# Reading a nanobody interface with a YlbF family regulator

The target, a YlbF family regulator from Gemmatimonadota: MEMSDRDRIFERASEVGRLISQTAEYSYLRSAMRDIDGDEEARTRLDSIRELQEKLIGFLEREEEPPEDLRSELGRLSEEMQTSMRYQSLISAQANFDKLMERVHQSIAEGVKTGEQSRIILPT

The starting nanobody (VHH): QVQLQESGGGLVQPGGSLRLSCSASGSISNIYFLGWYRQALGKQRELVANIKSDDRIFYIDSVKGRFTISRDNAKNMVYLQMNSLKPEDTAVYFCNAIRRGFSGPGIPLFYWGQGTQVTVSS

Computed backbone of the complex, before any changes:
Amino acid sequence: MEMSDRDRIFERASEVGRLISQTAEYSYLRSAMRDIDGDEEARTRLDSIRELQEKLIGFLEREEEPPEDLRSELGRLSEEMQTSMRYQSLISAQANFDKLMERVHQSIAEGVKTGEQSRIILPT
Amino acid sequence: QVQLQESGGGLVQPGGSLRLSCSASGSISNIYFLGWYRQALGKQRELVANIKSDDRIFYIDSVKGRFTISRDNAKNMVYLQMNSLKPEDTAVYFCNAIRRGFSGPGIPLFYWGQGTQVTVSS
């Protein structure tokens, strides 16, 4: 009884993290990020896009209308991003990685449900 | 990988109604914000309505009481019911989805449809 069930959970979660880091999805995301980081202009533009995106999300979370200048600048940058192969590759890699993570989350949720069913004492 | 496609736009007289639909090609169950934006000729794109992942809804003041946003996760659909339409509602309407990344280095992903024209004139 040296290892608790809680300790086992964290051990298995760490192993899942290590396995995720070995996936093609993770590798493609890292590669797309390194490609951006290797070009100072591209990296600076990505940072600007991220900052504006987070500002917009903040207004939506507070249930406030985003300012006109923020909407205008994001619209312009979004159009530029749609025509850039480098940014489109990053967006695709991020989307695929997020899809993988969604499936991992779903597997955990299914495991919880299965464990609940195993503890149910059948009537009769 | 979410692709959005709007439909239901058209020409309508003032006081009329339209229902816009937005079909998503992928699951919308983990989408952080689903919403509608509009862009009138010569103007900036503006928010109309949003649904957060916890089902909280926000409308801009000019459409409150006239427009209703809803979603159907089983069908991967987002809707905008527009009642009591006014000429100033004339615009291209865009469906929008904002996906927040899971833990780690992820960035928010913004997805836009191609838009559907709504014209309100007598």

The site is mostly helical. Target L56, I57 and L60 form a hydrophobic strip beside the acidic E61, E63, E64 and E65, while another helical stretch presents Q94, D98 and E102. The binder's CDR1 and CDR2 meet the acidic run, and its CDR3 spans both helical stretches.

Numbering is sequential along each chain, with no antibody scheme applied. All structures and binding effects here are computed estimates that only experiments could confirm. Each step modifies the current lead, initially the starting nanobody, and is judged against it.

## Step 1

With Y32->R, L34->V, P105->Y and P108->L in place, the binder is predicted to bind worse. Binder R32 turns a hydrogen bond with target E61 into a salt bridge, and V34 stays off the interface. Binder Y105 settles against target L29 and M33, and L108 gains a backbone hydrogen bond to target Q53. However, binder N30 lets go of target E102. No single substitution can be blamed, and none is kept.

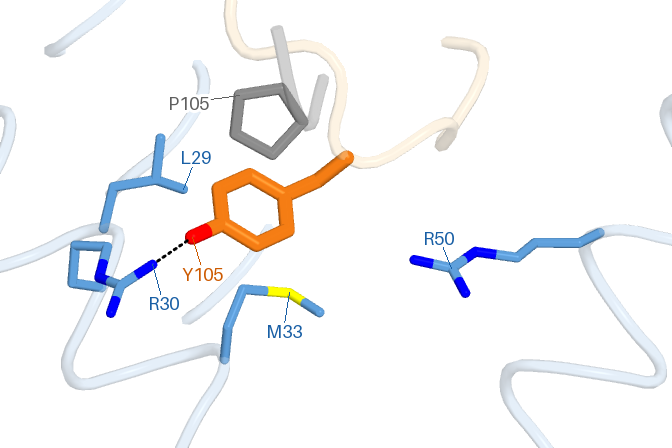
Binder P105->Y, with the old side chain gray, the new one orange, and target L29, R30, M33 and R50 blue. Each close-up shows one of several predicted models, with close polar atoms joined by dashes; the text goes by what most predictions agree on, which may be fewer bonds.

## Step 2

The S29->A, Y32->E and F102->M variant versus the current lead: they are expected to bind about equally. Binder M102 covers the same target residues as phenylalanine: D98, M101, E102 and H105. Binder E32 leaves target E61, as like charges might, but binder K52 gains a salt bridge to target E63, perhaps compensating. The lead is unchanged.

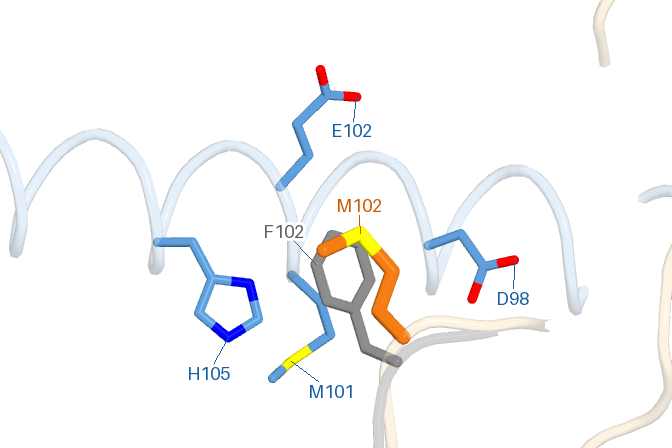
Binder F102->M beside target D98, M101, E102 and H105.

## Step 3

For N50->E, the computed verdict is detrimental. The asparagine only grazes target L60, whereas the glutamate rests against it. Placing a carboxylate against a leucine, near an acidic loop, is probably costly. Hydrogen bonds to target E102 and R71 also disappear elsewhere, and the lead keeps N50.

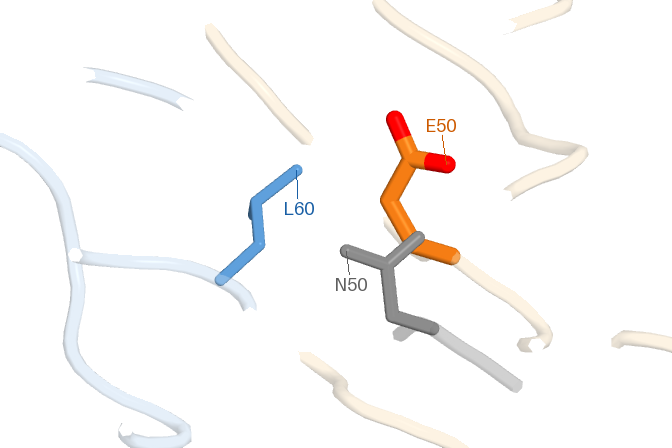
Binder N50->E beside target L60.

## Step 4

Together, F33->Y, N50->E and Y111->R seem to diminish predicted affinity sharply. In the lead, binder F33 lies against target L60 and E61, and Y111 brushes target A95. The variant cannot be placed reliably on the target, so there are no new contacts to interpret. N50->E is unfavorable alone, but the other substitutions' shares are unknown. All are dropped.

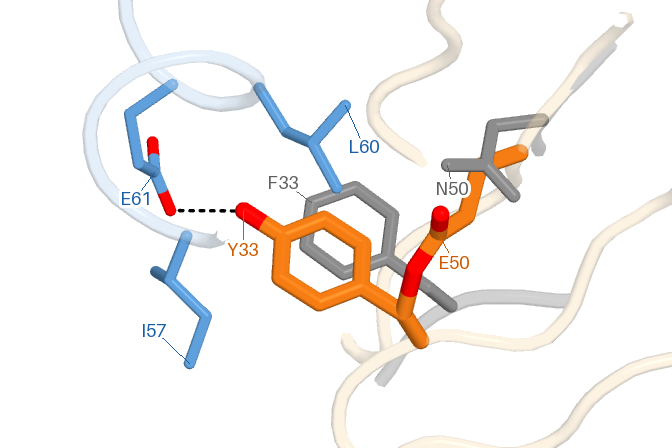
Binder F33->Y and N50->E with target I57, L60 and E61.

## Step 5

The F58->I change seems to hurt modelled binding. The binder's phenylalanine spans target E63 and E64, while isoleucine reaches only E63. A broad ring plausibly covers the aliphatic parts of these glutamates better. Framework contacts with target E68 and R71 are also lost, and F58 stays.

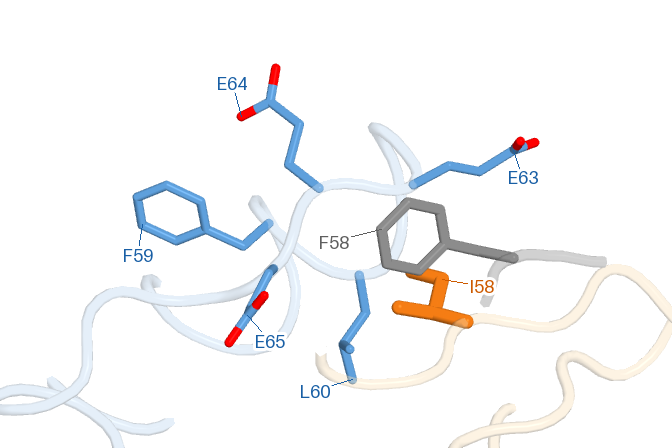
Binder F58->I among target F59, L60, E63, E64 and E65.

## Step 6

With F58->W, G106->D and I107->K, the predicted binding verdict is: worsened. The binder shifts, and W58 meets target E65 in place of E63 and E64. Binder K107 still touches target R50 but loses the isoleucine's contact with L46 and backbone hydrogen bond to Q94. Binder D106 finds no stable partner. A charge at binder position 107 may suit this partly hydrophobic spot poorly, though it is not tested alone. The lead stands.

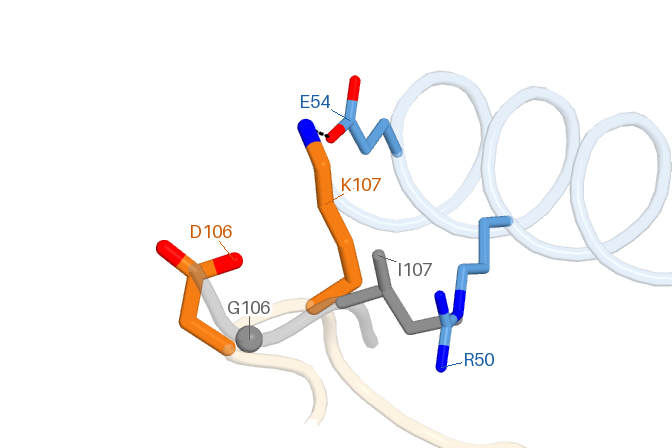
Binder I107->K and G106->D near target R50 and E54, with the old binder overlaid on the new pose.

## Step 7

With S29->E in place, the binder is expected to bind much as before. Serine only skims target E102, and glutamate makes no lasting contact. Binder N30 also loses its hydrogen bond to target E102, suggesting that this bond contributes little. The lead keeps S29.

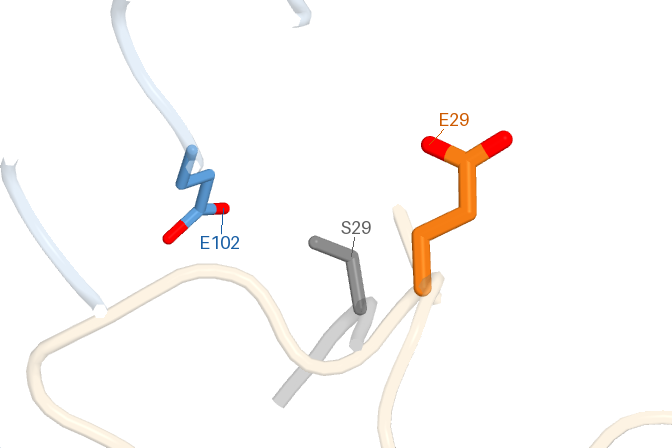
Binder S29->E near target E102.

## Step 8

Set against the current lead, the Y32->L, F33->Y and F58->R variant is predicted to bind far more weakly. The original residues together contact target L60, E61, E63 and E64, but the variant has no dependable bound arrangement to compare. F33->Y also appears in step 4, which makes it a suspect without proving it responsible. Nothing carries forward.

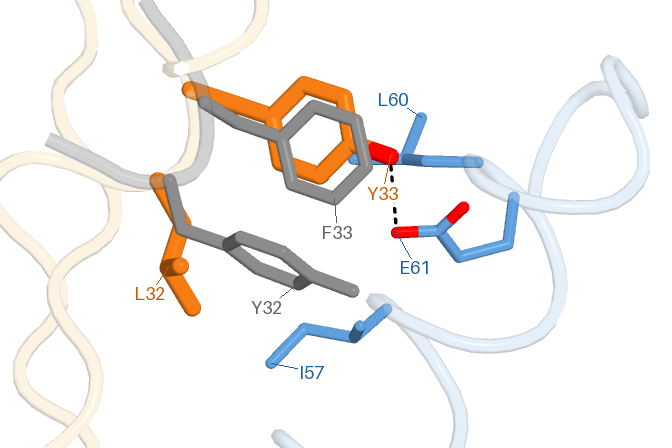
Binder F33->Y and Y32->L with target I57, L60 and E61.

## Step 9

The computed verdict on F58->I, F110->M and Y111->T is detrimental. Binder M110 retains target Q53 and L56 but exchanges I57 for L74. Binder T111 makes no stable contact, and R100 loses its salt bridge to target E54. Because F58->I is already unfavorable alone, the methionine need not be at fault. The set is discarded.

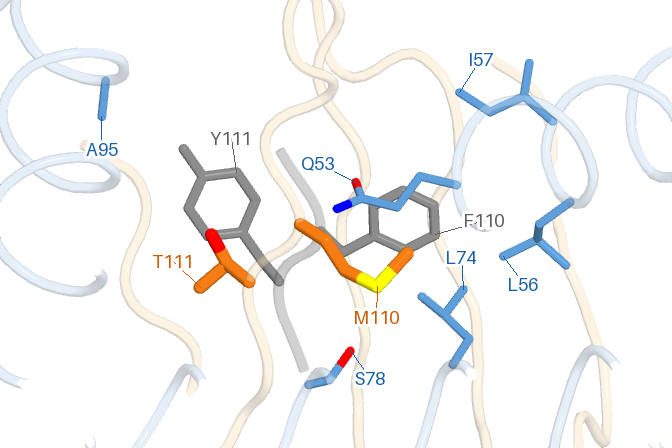
Binder F110->M and Y111->T with target Q53, L56, I57, L74 and A95.

## Step 10

F33->N seems to diminish predicted affinity greatly. The ring lying against target L60 and E61 gives way to a small polar amide, and the binder no longer has a well-defined placement. This lone substitution suggests that the phenyl ring helps anchor the binder on the hydrophobic strip. F33 stays.

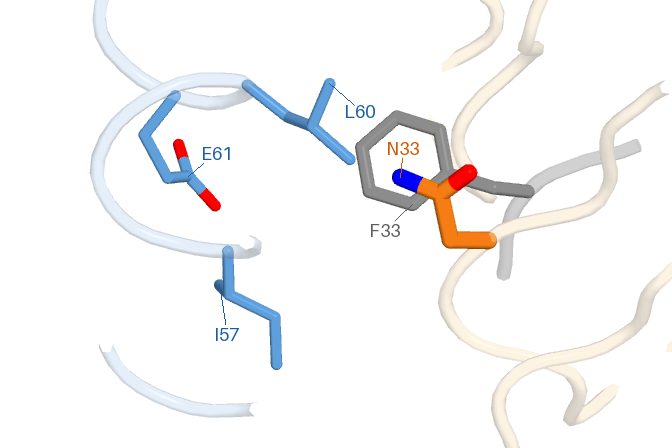
Binder F33->N beside target I57, L60 and E61.

## Step 11

The P108->A change seems to help modelled binding. Proline rests on target I57, whereas alanine makes a backbone hydrogen bond to target Q53. Replacing proline frees a backbone NH and relaxes the loop's geometry, which may permit this bond. Leucine also makes such a bond in step 1, where its bulk or the accompanying substitutions may outweigh the benefit. A108 enters the current lead.

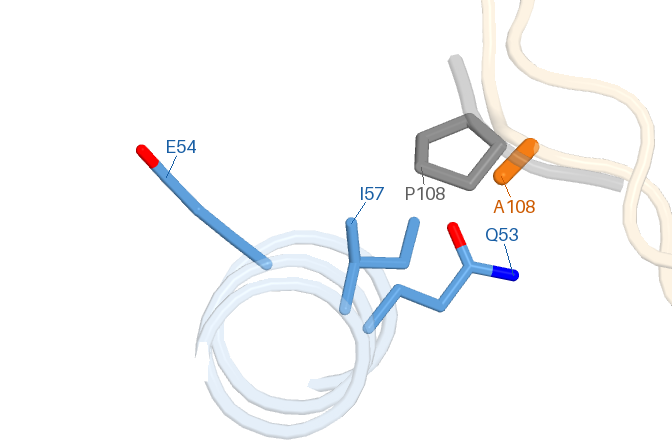
Binder P108->A beside target Q53, E54 and I57.

## Step 12

With F102->Y, G104->P and I107->L, predicted binding is improved. Binder L107 adds target L46 to the existing contacts with R50, L90 and Q94. Binder Y102 gains a backbone hydrogen bond to target D98, which binder S103 now engages too. Binder P104 hardly reaches the target but might stiffen the loop. The contributions cannot be separated, and all three join the lead.

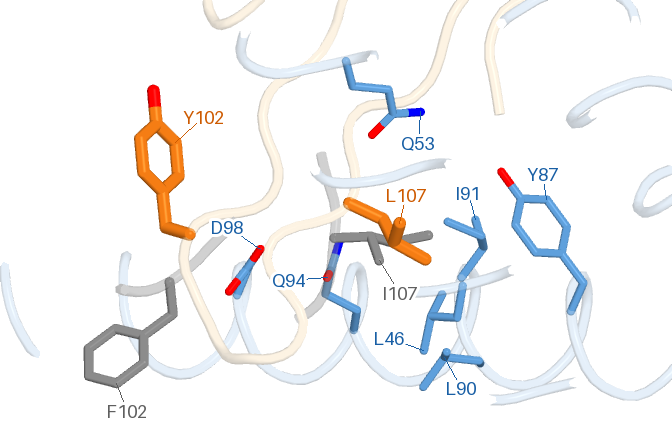
Binder I107->L and F102->Y with target L46, Q53, L90, Q94 and D98.

## Step 13

With G101->S, S103->A, P105->G and L109->H in place, the binder is predicted to bind better. Binder A103 gives up the serine's bonds to target D98 and leans on target L29. Binder S101 and H109 now hydrogen-bond to D98, with the histidine lying on target Q94 and A95 where leucine touched I91. Binder G105 sheds the proline's packing but keeps its backbone bond to target R50. Donors around the aspartate may explain the gain, though no substitution is isolated. The whole set carries forward.

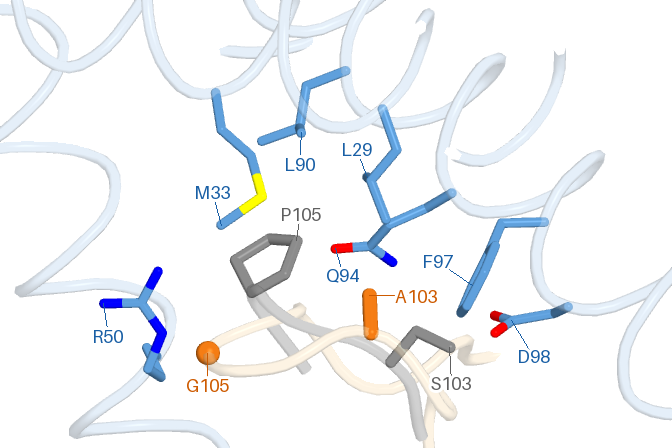
Binder S103->A and P105->G with target L29, M33, R50, F97 and D98.

## Step 14

The N30->S, Y32->N and G105->R variant versus the current lead: the variant is expected to bind tighter. Binder R105 stretches along target M33 and forms a salt bridge with D37. It keeps the backbone bond to target R50, despite bringing two positive charges close. Binder positions 30 and 32 lose their hydrogen bonds to target E102 and E61, while binder K52 picks up the E61 backbone. The arginine is a plausible but unproven source of the gain. This variant becomes the lead.

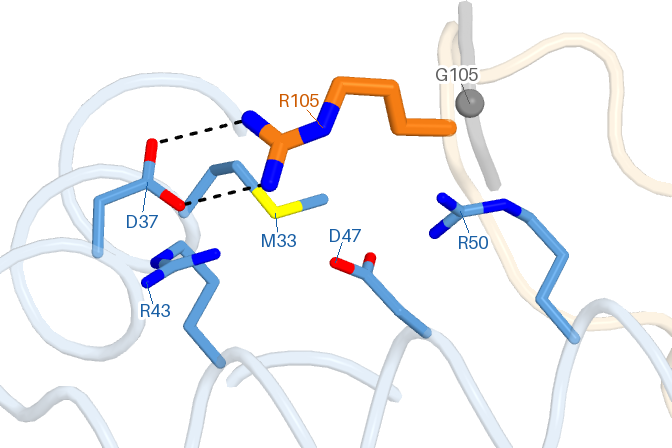
Binder G105->R among target M33, D37, R43, D47 and R50.

## Step 15

For S30->A, F33->Y, F58->L and L107->F, the computed verdict is detrimental. Binder F107 adds target L90 and I91, and binder L58 trades target E65 for L60. Binder Y33 hydrogen-bonds to target E61, so tyrosine here does not always disrupt the complex. The contacts look richer and do not explain the decline. The lead is retained.

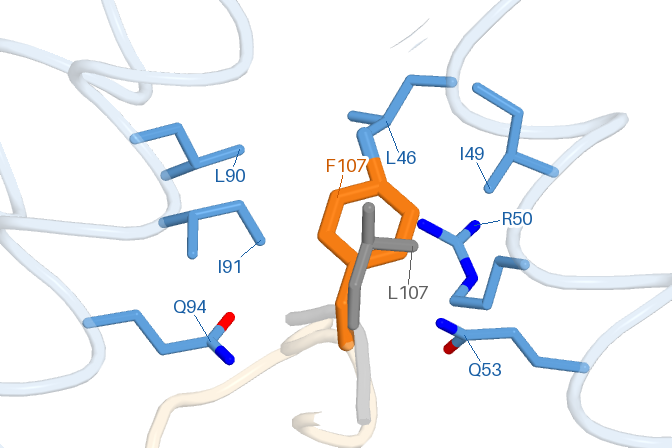
Binder L107->F among target L46, I49, R50, Q53, L90, I91 and Q94.

## Step 16

S101->Y seems to diminish predicted affinity severely. Serine hydrogen-bonds to target D98, whereas tyrosine merely grazes target Q94. Nearby, binder Y102 and A103 lose contact with target F97 and Q94, respectively. Since earlier leads tolerate glycine here, excess bulk probably matters alongside the lost bond. S101 stays.

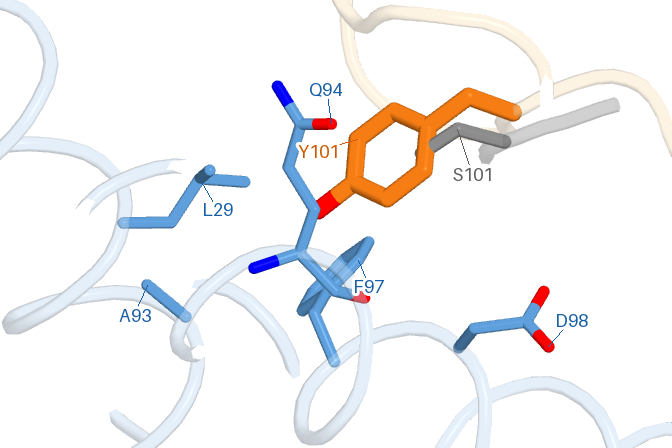
Binder S101->Y with target L29, A93, Q94, F97 and D98.

## Step 17

The combination of R99->G, S101->R, L107->E and F110->G seems to hurt modelled binding badly. The binder shifts, and its R101 abandons target D98 to take over R99's salt bridge with target E102. Binder E107 pairs with target R50 but loses L46 and I49, while binder G110 has no side chain to cover target L56. The new polar contacts apparently cannot repay the lost packing, though the blame cannot be divided. None is kept.

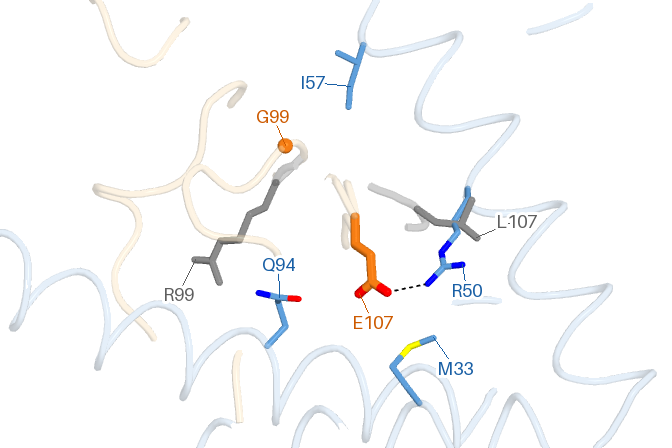
Binder L107->E and R99->G with target M33, R50, I57 and Q94, the old binder overlaid on the new pose.

## What this target wants from a binder

The best design overall is the lead from step 14: QVQLQESGGGLVQPGGSLRLSCSASGSISSINFLGWYRQALGKQRELVANIKSDDRIFYIDSVKGRFTISRDNAKNMVYLQMNSLKPEDTAVYFCNAIRRSYAPRGLAHFYWGQGTQVTVSS

It carries N30->S, Y32->N, G101->S, F102->Y, S103->A, G104->P, P105->R, I107->L, P108->A and L109->H, and is predicted to bind far better than the start.

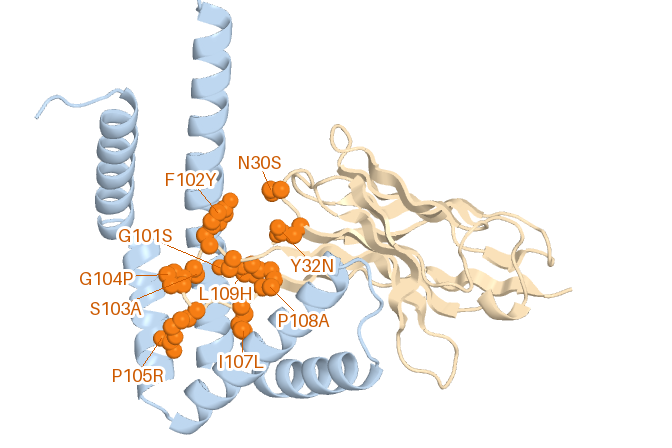
The final complex, with the target pale blue, the binder pale orange, and side chains that differ from the start as orange spheres.

The predictions favor phenylalanine at binder position 33, over target I57, L60 and E61, and at position 58, along the acidic loop. In CDR3 they favor a small donor at 101 for target D98, and alanine over proline at 108, where the backbone meets target Q53. Single substitutions support each preference.

Combined substitutions suggest, less firmly, leucine at binder position 107 against target L46 and I49, arginine at 105 toward target D37, and histidine at 109 for target D98. Every lead also retains binder R99 and F110, which finish against target E102 and L56, respectively. Binder positions 29, 30 and 32 appear more forgiving.

The predictions disfavor a small polar residue at binder position 33, glutamate at 50, isoleucine at 58, bulk at 101 and, tentatively, tyrosine at 33 or charge at 107. Overall, they favor keeping the hydrophobic anchors while fitting CDR3's polar groups to the helices around them.